# Side-chain replacements in a minibinder against a bacterial peroxiredoxin

The target is a bacterial peroxiredoxin: MKAIGKSSWQGSWKTGNGTISTDTPAVQGLAYSYETRFVEESGASPEELLAAAHASCFNQALANNFDMVGLQAEDISTSVAVDFGISDAGLPTIYGSHITVEARVPGIDAATFADRAQRAADGCTISRIMNCEITLEAKLLGPADGADAETVSA

The starting minibinder is: GEKERQKEIEFIADLFFYIMGQQYKNALHETGGDRKEAKRVFLREVKKFMKPQLDKPAKSEERKEIFKKAQKIALKKVLEKIKNQ

Predicted complex (target, then binder):
Amino acid sequence: MKAIGKSSWQGSWKTGNGTISTDTPAVQGLAYSYETRFVEESGASPEELLAAAHASCFNQALANNFDMVGLQAEDISTSVAVDFGISDAGLPTIYGSHITVEARVPGIDAATFADRAQRAADGCTISRIMNCEITLEAKLLGPADGADAETVSA
Amino acid sequence: GEKERQKEIEFIADLFFYIMGQQYKNALHETGGDRKEAKRVFLREVKKFMKPQLDKPAKSEERKEIFKKAQKIALKKVLEKIKNQ
């Protein structure tokens, strides 16, 4: 089975523009360019799409980890920051992918939550192909009517 | 040569401009589109990014100067783009 991404480009690297799509209708013609951030506020970047892909991959891996111990999350909310910079050699480089997650999981204790979150961070398919540092900050939320629970980290 | 060094500075500046553009987009989002506040957030965040690129002990003095010049060029371009928005 293959998931197919498509992209077009026209013009120079700095003055050109392109689109990002999937072969199916899931993503249709997201604009991107070198300067999109200043001209078209609705534009995307490859780095943002990678961050979103990692966040969504992590969510499914985490949900499955809870299933393995007989529990189900009421809420999982994940943010991924892709740390993009320039290497000493002058090459554009992704240095890290930093996962922050909050979840409400009835019946779970903090130790099980921390273990399952770390397993999800290590084992999700996007994590396993990234050649960079992956970090996890995981917070177990209290019951829906209460204040925040303890913050856990891997 | 001097032409090759200048071409490298300009290419690295183009990469910094691209990265700083994302930092400004993030700042606009965080501030709900408040351009004045977004500029303040942007300048704070870009300083956090730029310092590790200069302070790494592995860089030669020549590499540090190239990166410093490139960062200066990029920041000037970004601030001009912001001003013209």
């Amino acid at each position: 089975m293959k998931a197919i991404g498509k992209s077009s480009w026209q013009g120079s690297w700095k003055t050109g523009n392109g689109t990002i799509s999937t072969d199916t209708p899931a993503v249709q013609g997201l604009a991107y360019s070198y300067e999109t951030r200043f001209v078209e506020e609705s534009g995307a970047s490859p780095e943002e799409l990678l961050a979103a892909a990692h966040a969504s991959c992590f969510n499914q891996a985490l949900a499955n980890n809870f299933d393995m111990v007989g529990l189900q999350a009421e809420d999982i909310s994940t943010s991924v920051a892709v740390d993009f910079g320039i290497s000493d050699a002058g090459l554009p480089t992704i240095y890290g992918s930093h996962i922050t997650v909050e979840a409400r999981v009835p019946g779970i204790d903090a130790a099980t939550f921390a273990d399952r979150a770390q397993r999800a961070a290590d084992g999700c398919t996007i994590s396993r192909i990234m050649n960079c540092e992956i970090t996890l900050e995981a917070k177990l939320l209290g019951p829906a009517d209460g204040a925040d629970a303890e913050t856990v980290s891997a | 040569g001097e032409k090759e060094r200048q071409k490298e500075i300009e290419f690295i500046a183009d990469l910094f401009f691209y990265i700083m553009g994302q930092q400004y987009k993030n700042a606009l989002h965080e501030t709900g589109g408040d351009r004045k506040e977004a500029k303040r957030v942007f300048l704070r965040e870009v300083k956090k990014f730029m310092k590790p690129q200069l302070d790494k002990p592995a860089k030669s003095e020549e590499r540090k100067e190239i990166f410093k010049k490139a960062q200066k060029i990029a920041l000037k371009k970004v601030l001009e783009k912001i001003k013209n928005q």

All structures and binding effects here are computed predictions, not laboratory measurements.

## F17H/K25Q

The F17H/K25Q variant is predicted to perform far worse than the reference, the best design so far (here, the start). In helix 1, Phe17 packs against the target's Tyr34, Glu35 and Phe38, while Lys25 pairs with target Glu48. The replacements remove hydrophobic surface and a charge, and either could explain why no reliable complex emerges.

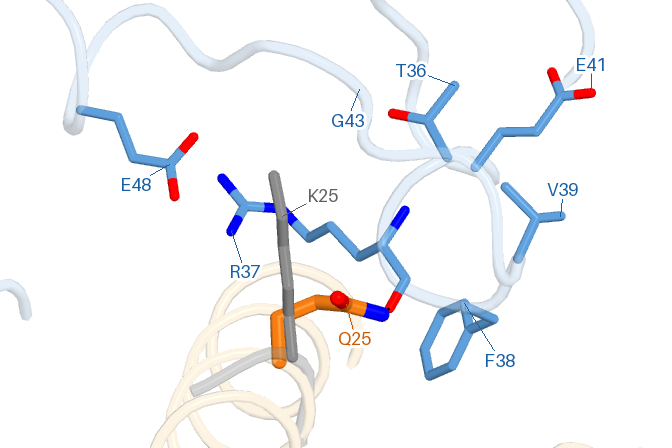
K25Q near target Arg37, Gly43 and Glu48, with the old side chain gray, the new one orange and target residues blue. The close-ups each come from a single predicted structure, whose polar contacts are dashed; the discussion ignores those that don't recur across predictions.

## Q22H/F49H

Q22H/F49H comes out as affinity-neutral in the prediction. Gln22 hydrogen-bonds to the target's Arg37, Ser45 and Glu48; histidine keeps only the Arg37 bond. Position 49, in helix 2, lets go of target Gly85, and the binder's Lys25 loses its salt bridge. These contacts seem individually dispensable.

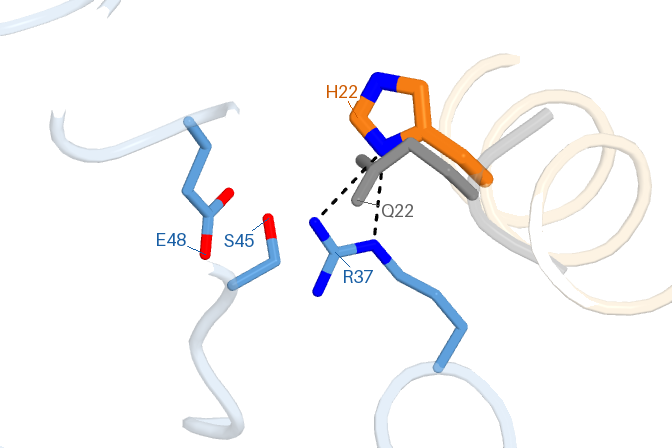
Q22H with target Arg37, Ser45 and Glu48.

## D14T/G21P

For D14T/G21P, the predicted call is a large loss of binding, with no dependable placement of the binder. Asp14 packs on the target's Trp13 and forms a salt bridge with its Lys14, which threonine cannot do. Gly21 only grazes the target, but a proline there could distort helix 1.

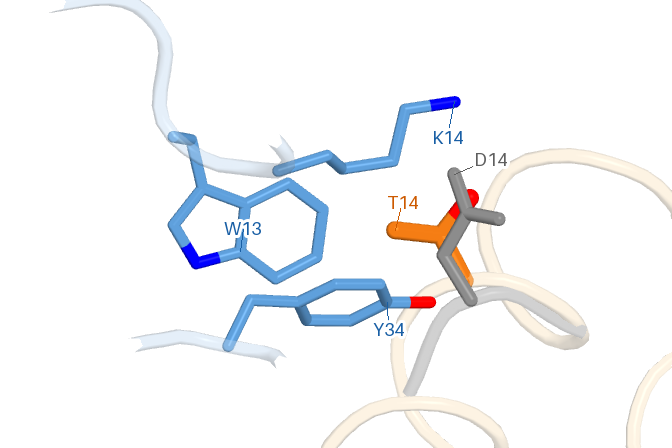
D14T laid onto the earlier pose, with target Trp13, Lys14 and Tyr34.

## Y18F/K81F

This variant should perform far worse than the reference, according to a model that no longer docks it convincingly. Phenylalanine lacks the hydroxyl through which Tyr18 bonds to target Glu47. In helix 3, it also lacks the charge that pairs Lys81 with target Glu35.

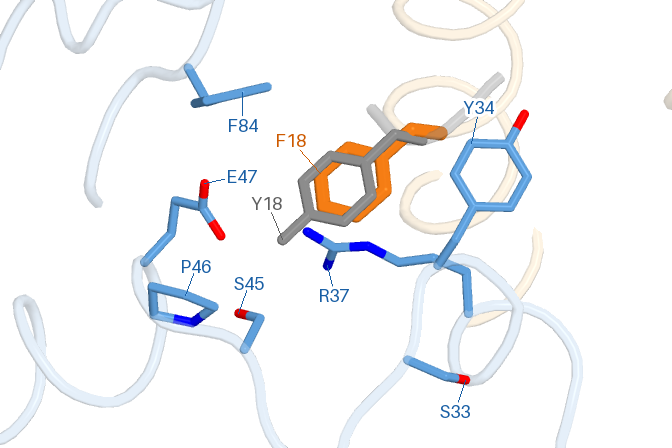
Y18F among target Tyr34, Arg37, Glu47 and Phe84.

## I12V/K25D

I12V/K25D is predicted to be strongly affinity-reducing, and its placement is uncertain. Valine shortens the side chain resting on target Gly90. Aspartate puts a negative charge where Lys25 met target Glu48, so repulsion is plausible, though the two replacements cannot be separated.

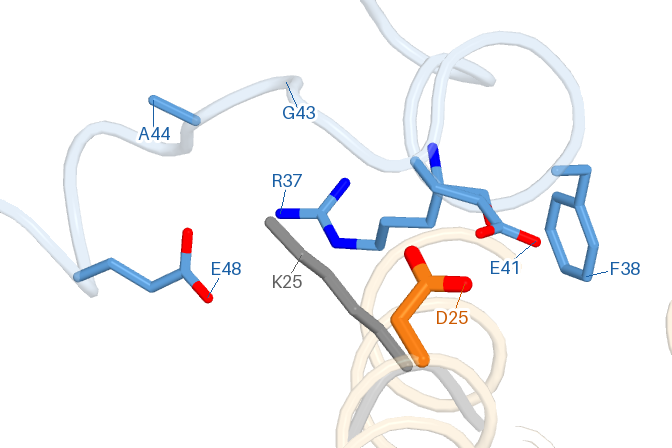
K25D laid onto the earlier pose, with target Arg37, Gly43 and Glu48.

## V78I/K81F

The prediction for V78I/K81F is essentially no change in binding. Ile78 loses valine's contact with target Phe38, and Phe81 trades the Glu35 salt bridge and Phe38 packing for the target's Val39. Since K81F is tolerated here, suspicion for the earlier loss falls on Y18F and its missing hydroxyl.

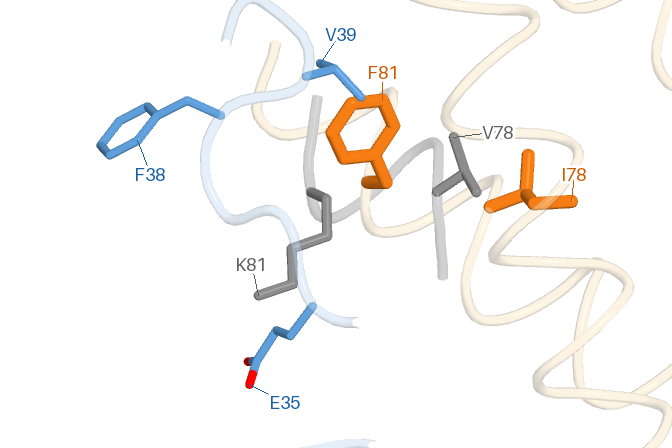
V78I/K81F with target Glu35, Phe38 and Val39.

## Q22D/F67Y

Against the target, Q22D/F67Y is expected to fare far worse than the reference, and no settled complex appears. Histidine was accepted at 22, but aspartate brings a negative charge near target Glu48. Tyr67, in helix 3, adds a hydroxyl where phenylalanine packed on target Ile86. Either could be unwelcome.

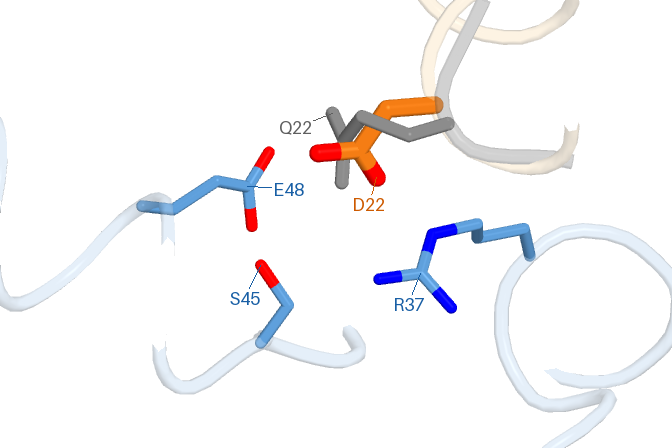
Q22D laid onto the earlier pose, with target Arg37, Ser45 and Glu48.

## Y24R/K25E

The model marks Y24R/K25E as strongly affinity-reducing and cannot place it reliably. Arginine replaces the ring that packs on target Phe38, and glutamate reverses the charge facing target Glu48. Every replacement of Lys25 so far accompanies a large loss, though always alongside another change.

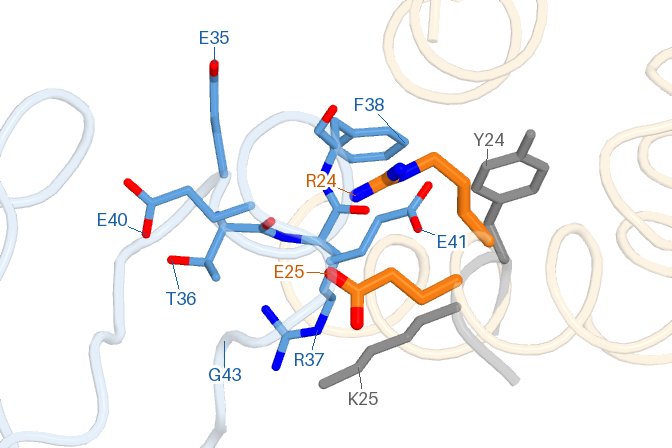
Y24R/K25E laid onto the earlier pose, with target Arg37, Phe38, Glu41 and Gly43.

## K47R/P57V

For K47R/P57V, the computed call is enhanced binding, and this becomes the reference. Neither helix 2 position held a steady contact before. Arg47 still has none, but Val57 packs on target Ser87. The binder's Lys59 exchanges its salt bridge to target Asp88 for a backbone hydrogen bond, and its Arg63 gains packing there. Removing proline may let this segment settle against the target, although K47R could contribute.

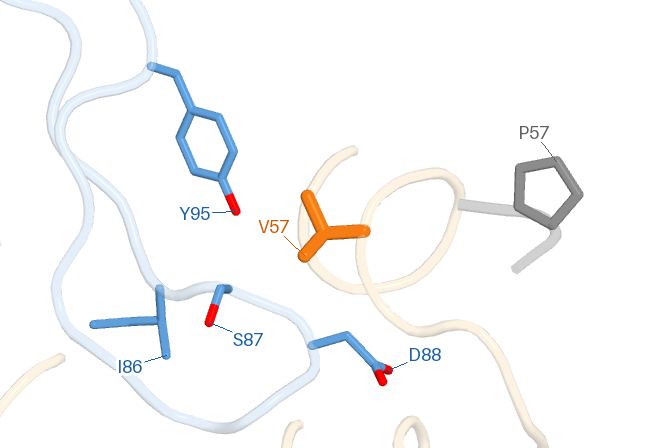
P57V, with the old binder laid onto the new pose, near target Ile86, Ser87, Asp88 and Tyr95.

## F11R/P52R

The F11R/P52R variant is predicted to outperform the reference and takes its place. In helix 1, Arg11 gives up phenylalanine's packing on target Trp13 and hydrogen-bonds to the backbone of target Gly90. Arg52 just brushes target Asp83, where proline made no lasting contact. Positive charge may suit this acidic stretch, and helix 2 may benefit from losing another proline.

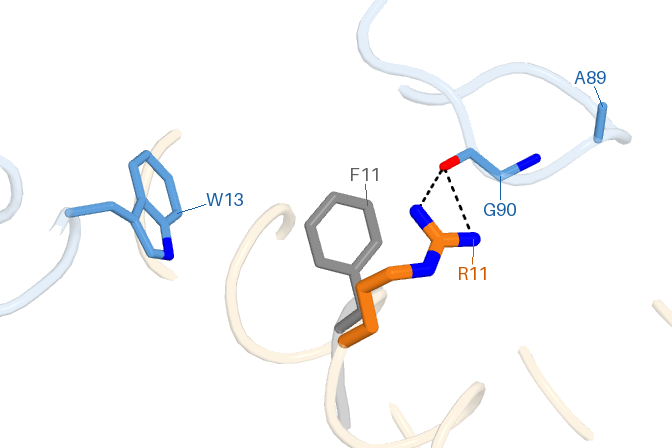
F11R with target Trp13, Ala89 and Gly90.

## R63A/F67H

R63A/F67H registers as affinity-reducing in the model. Alanine cannot make Arg63's hydrogen bond to the backbone of target Asp88, and the bond from the binder's Lys59 disappears too. His67 packs on target Ile86, which phenylalanine only skimmed in the reference, but that apparently does not compensate.

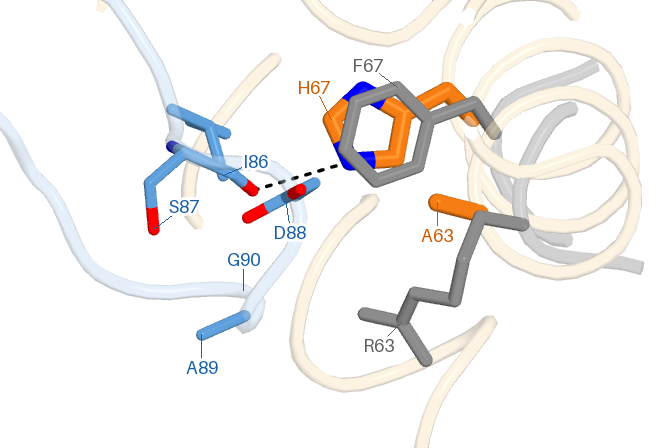
R63A/F67H beside target residues Ile86 to Gly90.

## K39E/K59R

With K39E/K59R, the predicted call is unchanged binding. Position 39, in helix 2, stays clear of the target. Arg59, in the loop before helix 3, reproduces lysine's packing and backbone hydrogen bond at target Asp88, so either long basic side chain seems to serve.

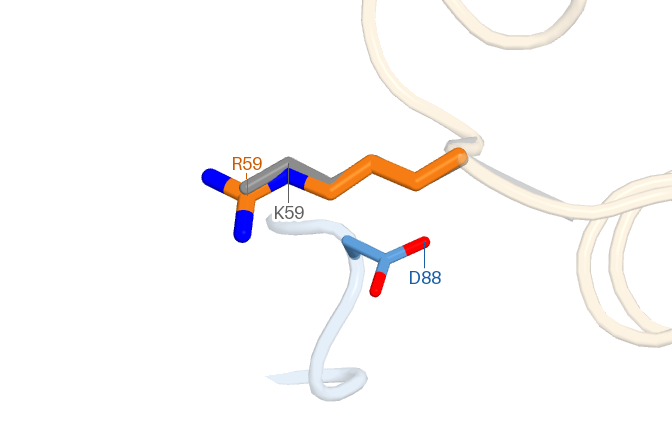
K59R with target Asp88.

## L28F/V78M

Against the target, L28F/V78M is modelled as better than the reference, and both replacements are carried forward. Leu28, in helix 1, had no steady contact, whereas phenylalanine reaches the target's Phe38 and Val39. Met78 keeps valine's contact with Phe38. The binder's Gln22 shifts its hydrogen bonding from target Arg37 to Thr36, and its Phe17 leaves Phe38. Fuller coverage of this hydrophobic patch is a likely reason for the gain.

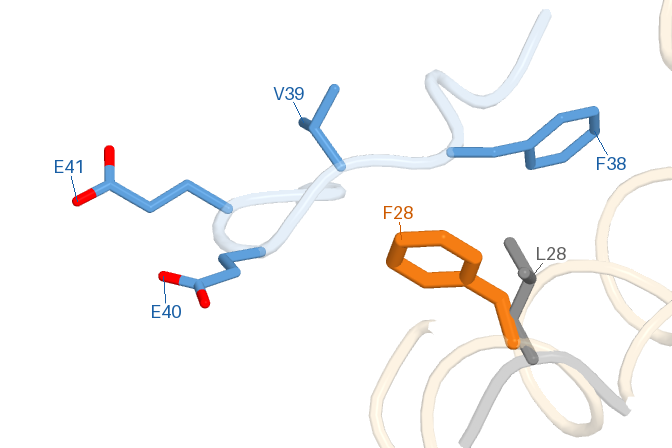
L28F with target Phe38, Val39, Glu40 and Glu41.

## E8M/Y24F

E8M/Y24F is computed to be strongly affinity-reducing. In helix 1, Glu8 hardly reached target Ala89, and methionine finds no steady partner. Phe24 loses tyrosine's packing on target Phe38. That is suggestive, since Y24R also accompanied a large loss, but the contacts do not explain why a hydroxyl should matter so much.

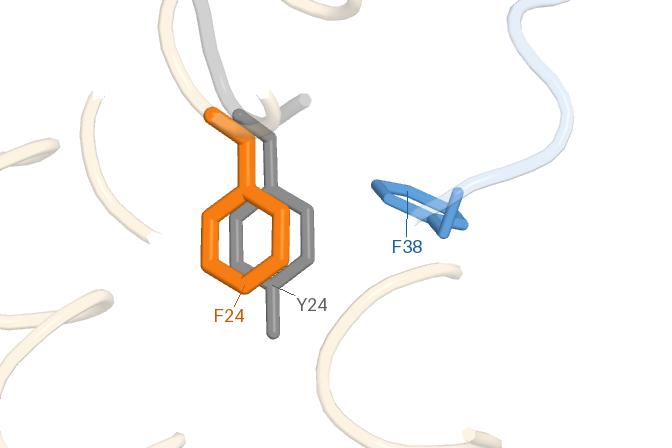
Y24F with target Phe38.

## I19N/Q22T

For I19N/Q22T, the prediction is a steep drop in binding. Ile19 lies across the target strand formed by Phe84, Gly85 and Ile86; asparagine retains only Phe84, adding a hydrogen bond to its backbone. Thr22 bonds to target Arg37 instead of Thr36. The new polar contacts probably cannot repay the lost hydrophobic packing.

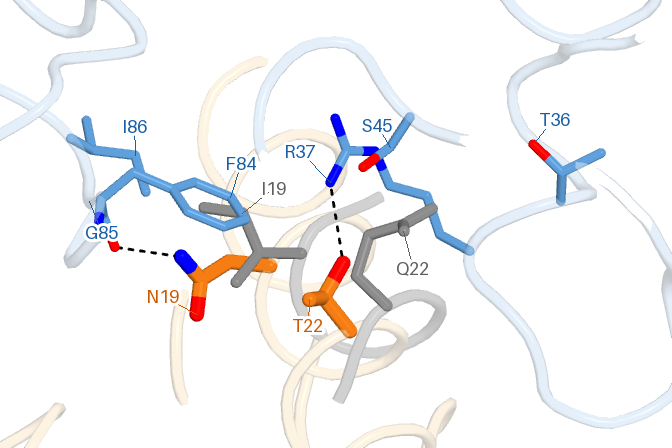
I19N/Q22T with target Thr36, Arg37 and Phe84 to Ile86.

## I12L/Q23I

This variant is expected to perform on par with the reference. Leucine rests on target Gly90 just as isoleucine does, and position 23, also in helix 1, makes no steady contact with either side chain.

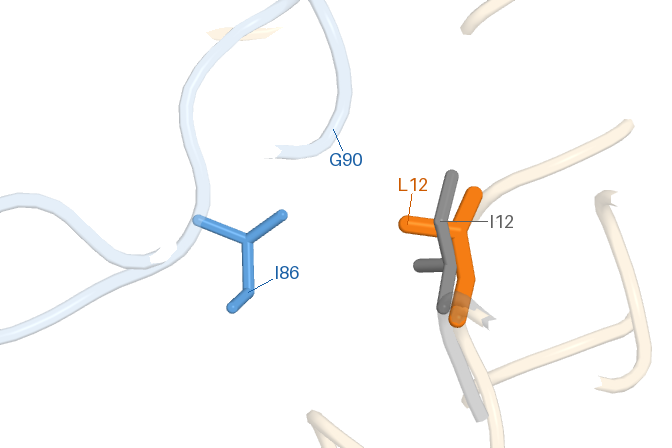
I12L with target Ile86 and Gly90.

## I12L/R35H

I12L/R35H reads as affinity-neutral in the model. Leu12 again keeps the contact with target Gly90. In helix 2, histidine loses Arg35's hydrogen bond to the backbone of target Phe38, a bond that therefore seems to add little.

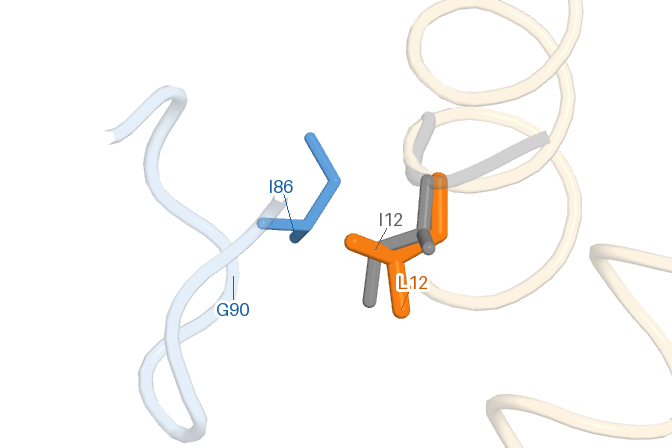
I12L beside target Ile86 and Gly90.

## E10D/E37K

The predicted call for E10D/E37K is no real effect on binding. Neither position, in helices 1 and 2 respectively, engages the target before or after, which probably explains why even a charge reversal is tolerated.

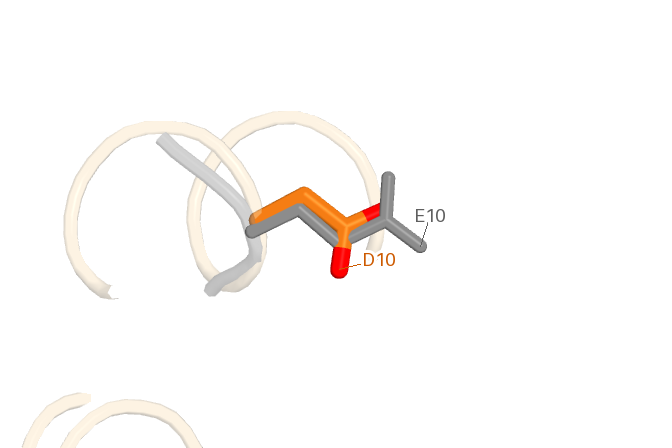
E10D, with no target residue close enough to be drawn.

## K59L/R63I

Against the target, K59L/R63I is predicted to do worse than the reference. Leu59 still packs on target Asp88 and Ile63 only grazes it, while both hydrogen bonds to that residue are gone. As with R63A/F67H, this suggests that the Asp88 loop prefers long, basic hydrogen-bond donors.

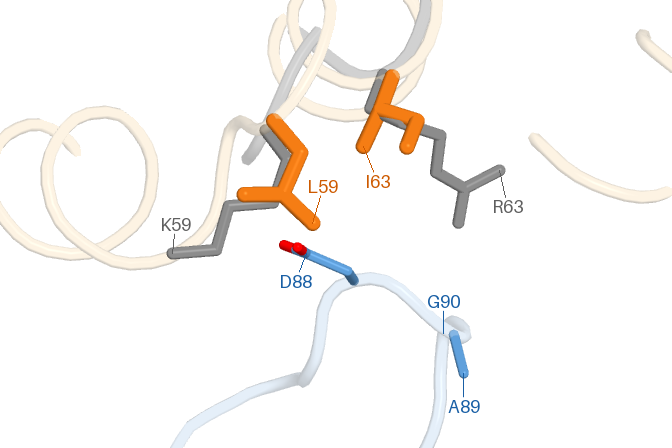
K59L/R63I with target Asp88, Ala89 and Gly90.

## The resulting design

The best design overall carries F11R/L28F/K47R/P52R/P57V/V78M. It is predicted to bind far better than the start, with a confidently modelled interface in which Arg52 now forms a salt bridge with target Asp83.

Its sequence is: GEKERQKEIERIADLFFYIMGQQYKNAFHETGGDRKEAKRVFLREVRKFMKRQLDKVAKSEERKEIFKKAQKIALKKMLEKIKNQ

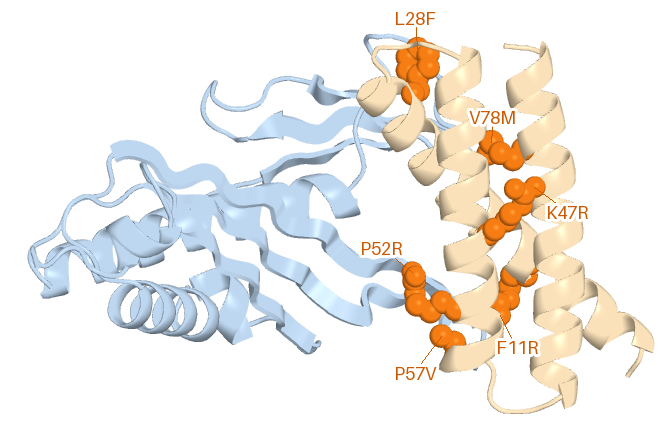
The whole final complex, with the target pale blue, the binder pale orange and side chains that differ from the start as orange spheres.

## What this target wants from a binder

The predictions favor a hydrophobic face on helix 1, with binder Leu15, Phe16 and Ile19 covering the target around Ile86, and Phe17 against target Tyr34. The target's Phe38 and Val39 appear to reward bulky packing, supplied by Tyr24, Phe28 and Met78.

Around that face, the models favor keeping binder Asp14 against target Lys14, the Tyr18 hydroxyl against target Glu47, and Lys25 near target Glu48. Along the target's Asp83 to Gly90 segment, they favor arginine at binder positions 11, 52 and 63, lysine or arginine at 59, and valine at 57. Binder positions 10, 23, 35, 37 and 39 look permissive, and 12 accepts isoleucine or leucine.

The predictions argue against acidic residues at binder positions 22 and 25, a polar residue at 19, replacing Tyr24, losing the donors at 59 and 63, and proline in the contacting helices. Because the replacements were made in pairs, each single-position preference remains an inference.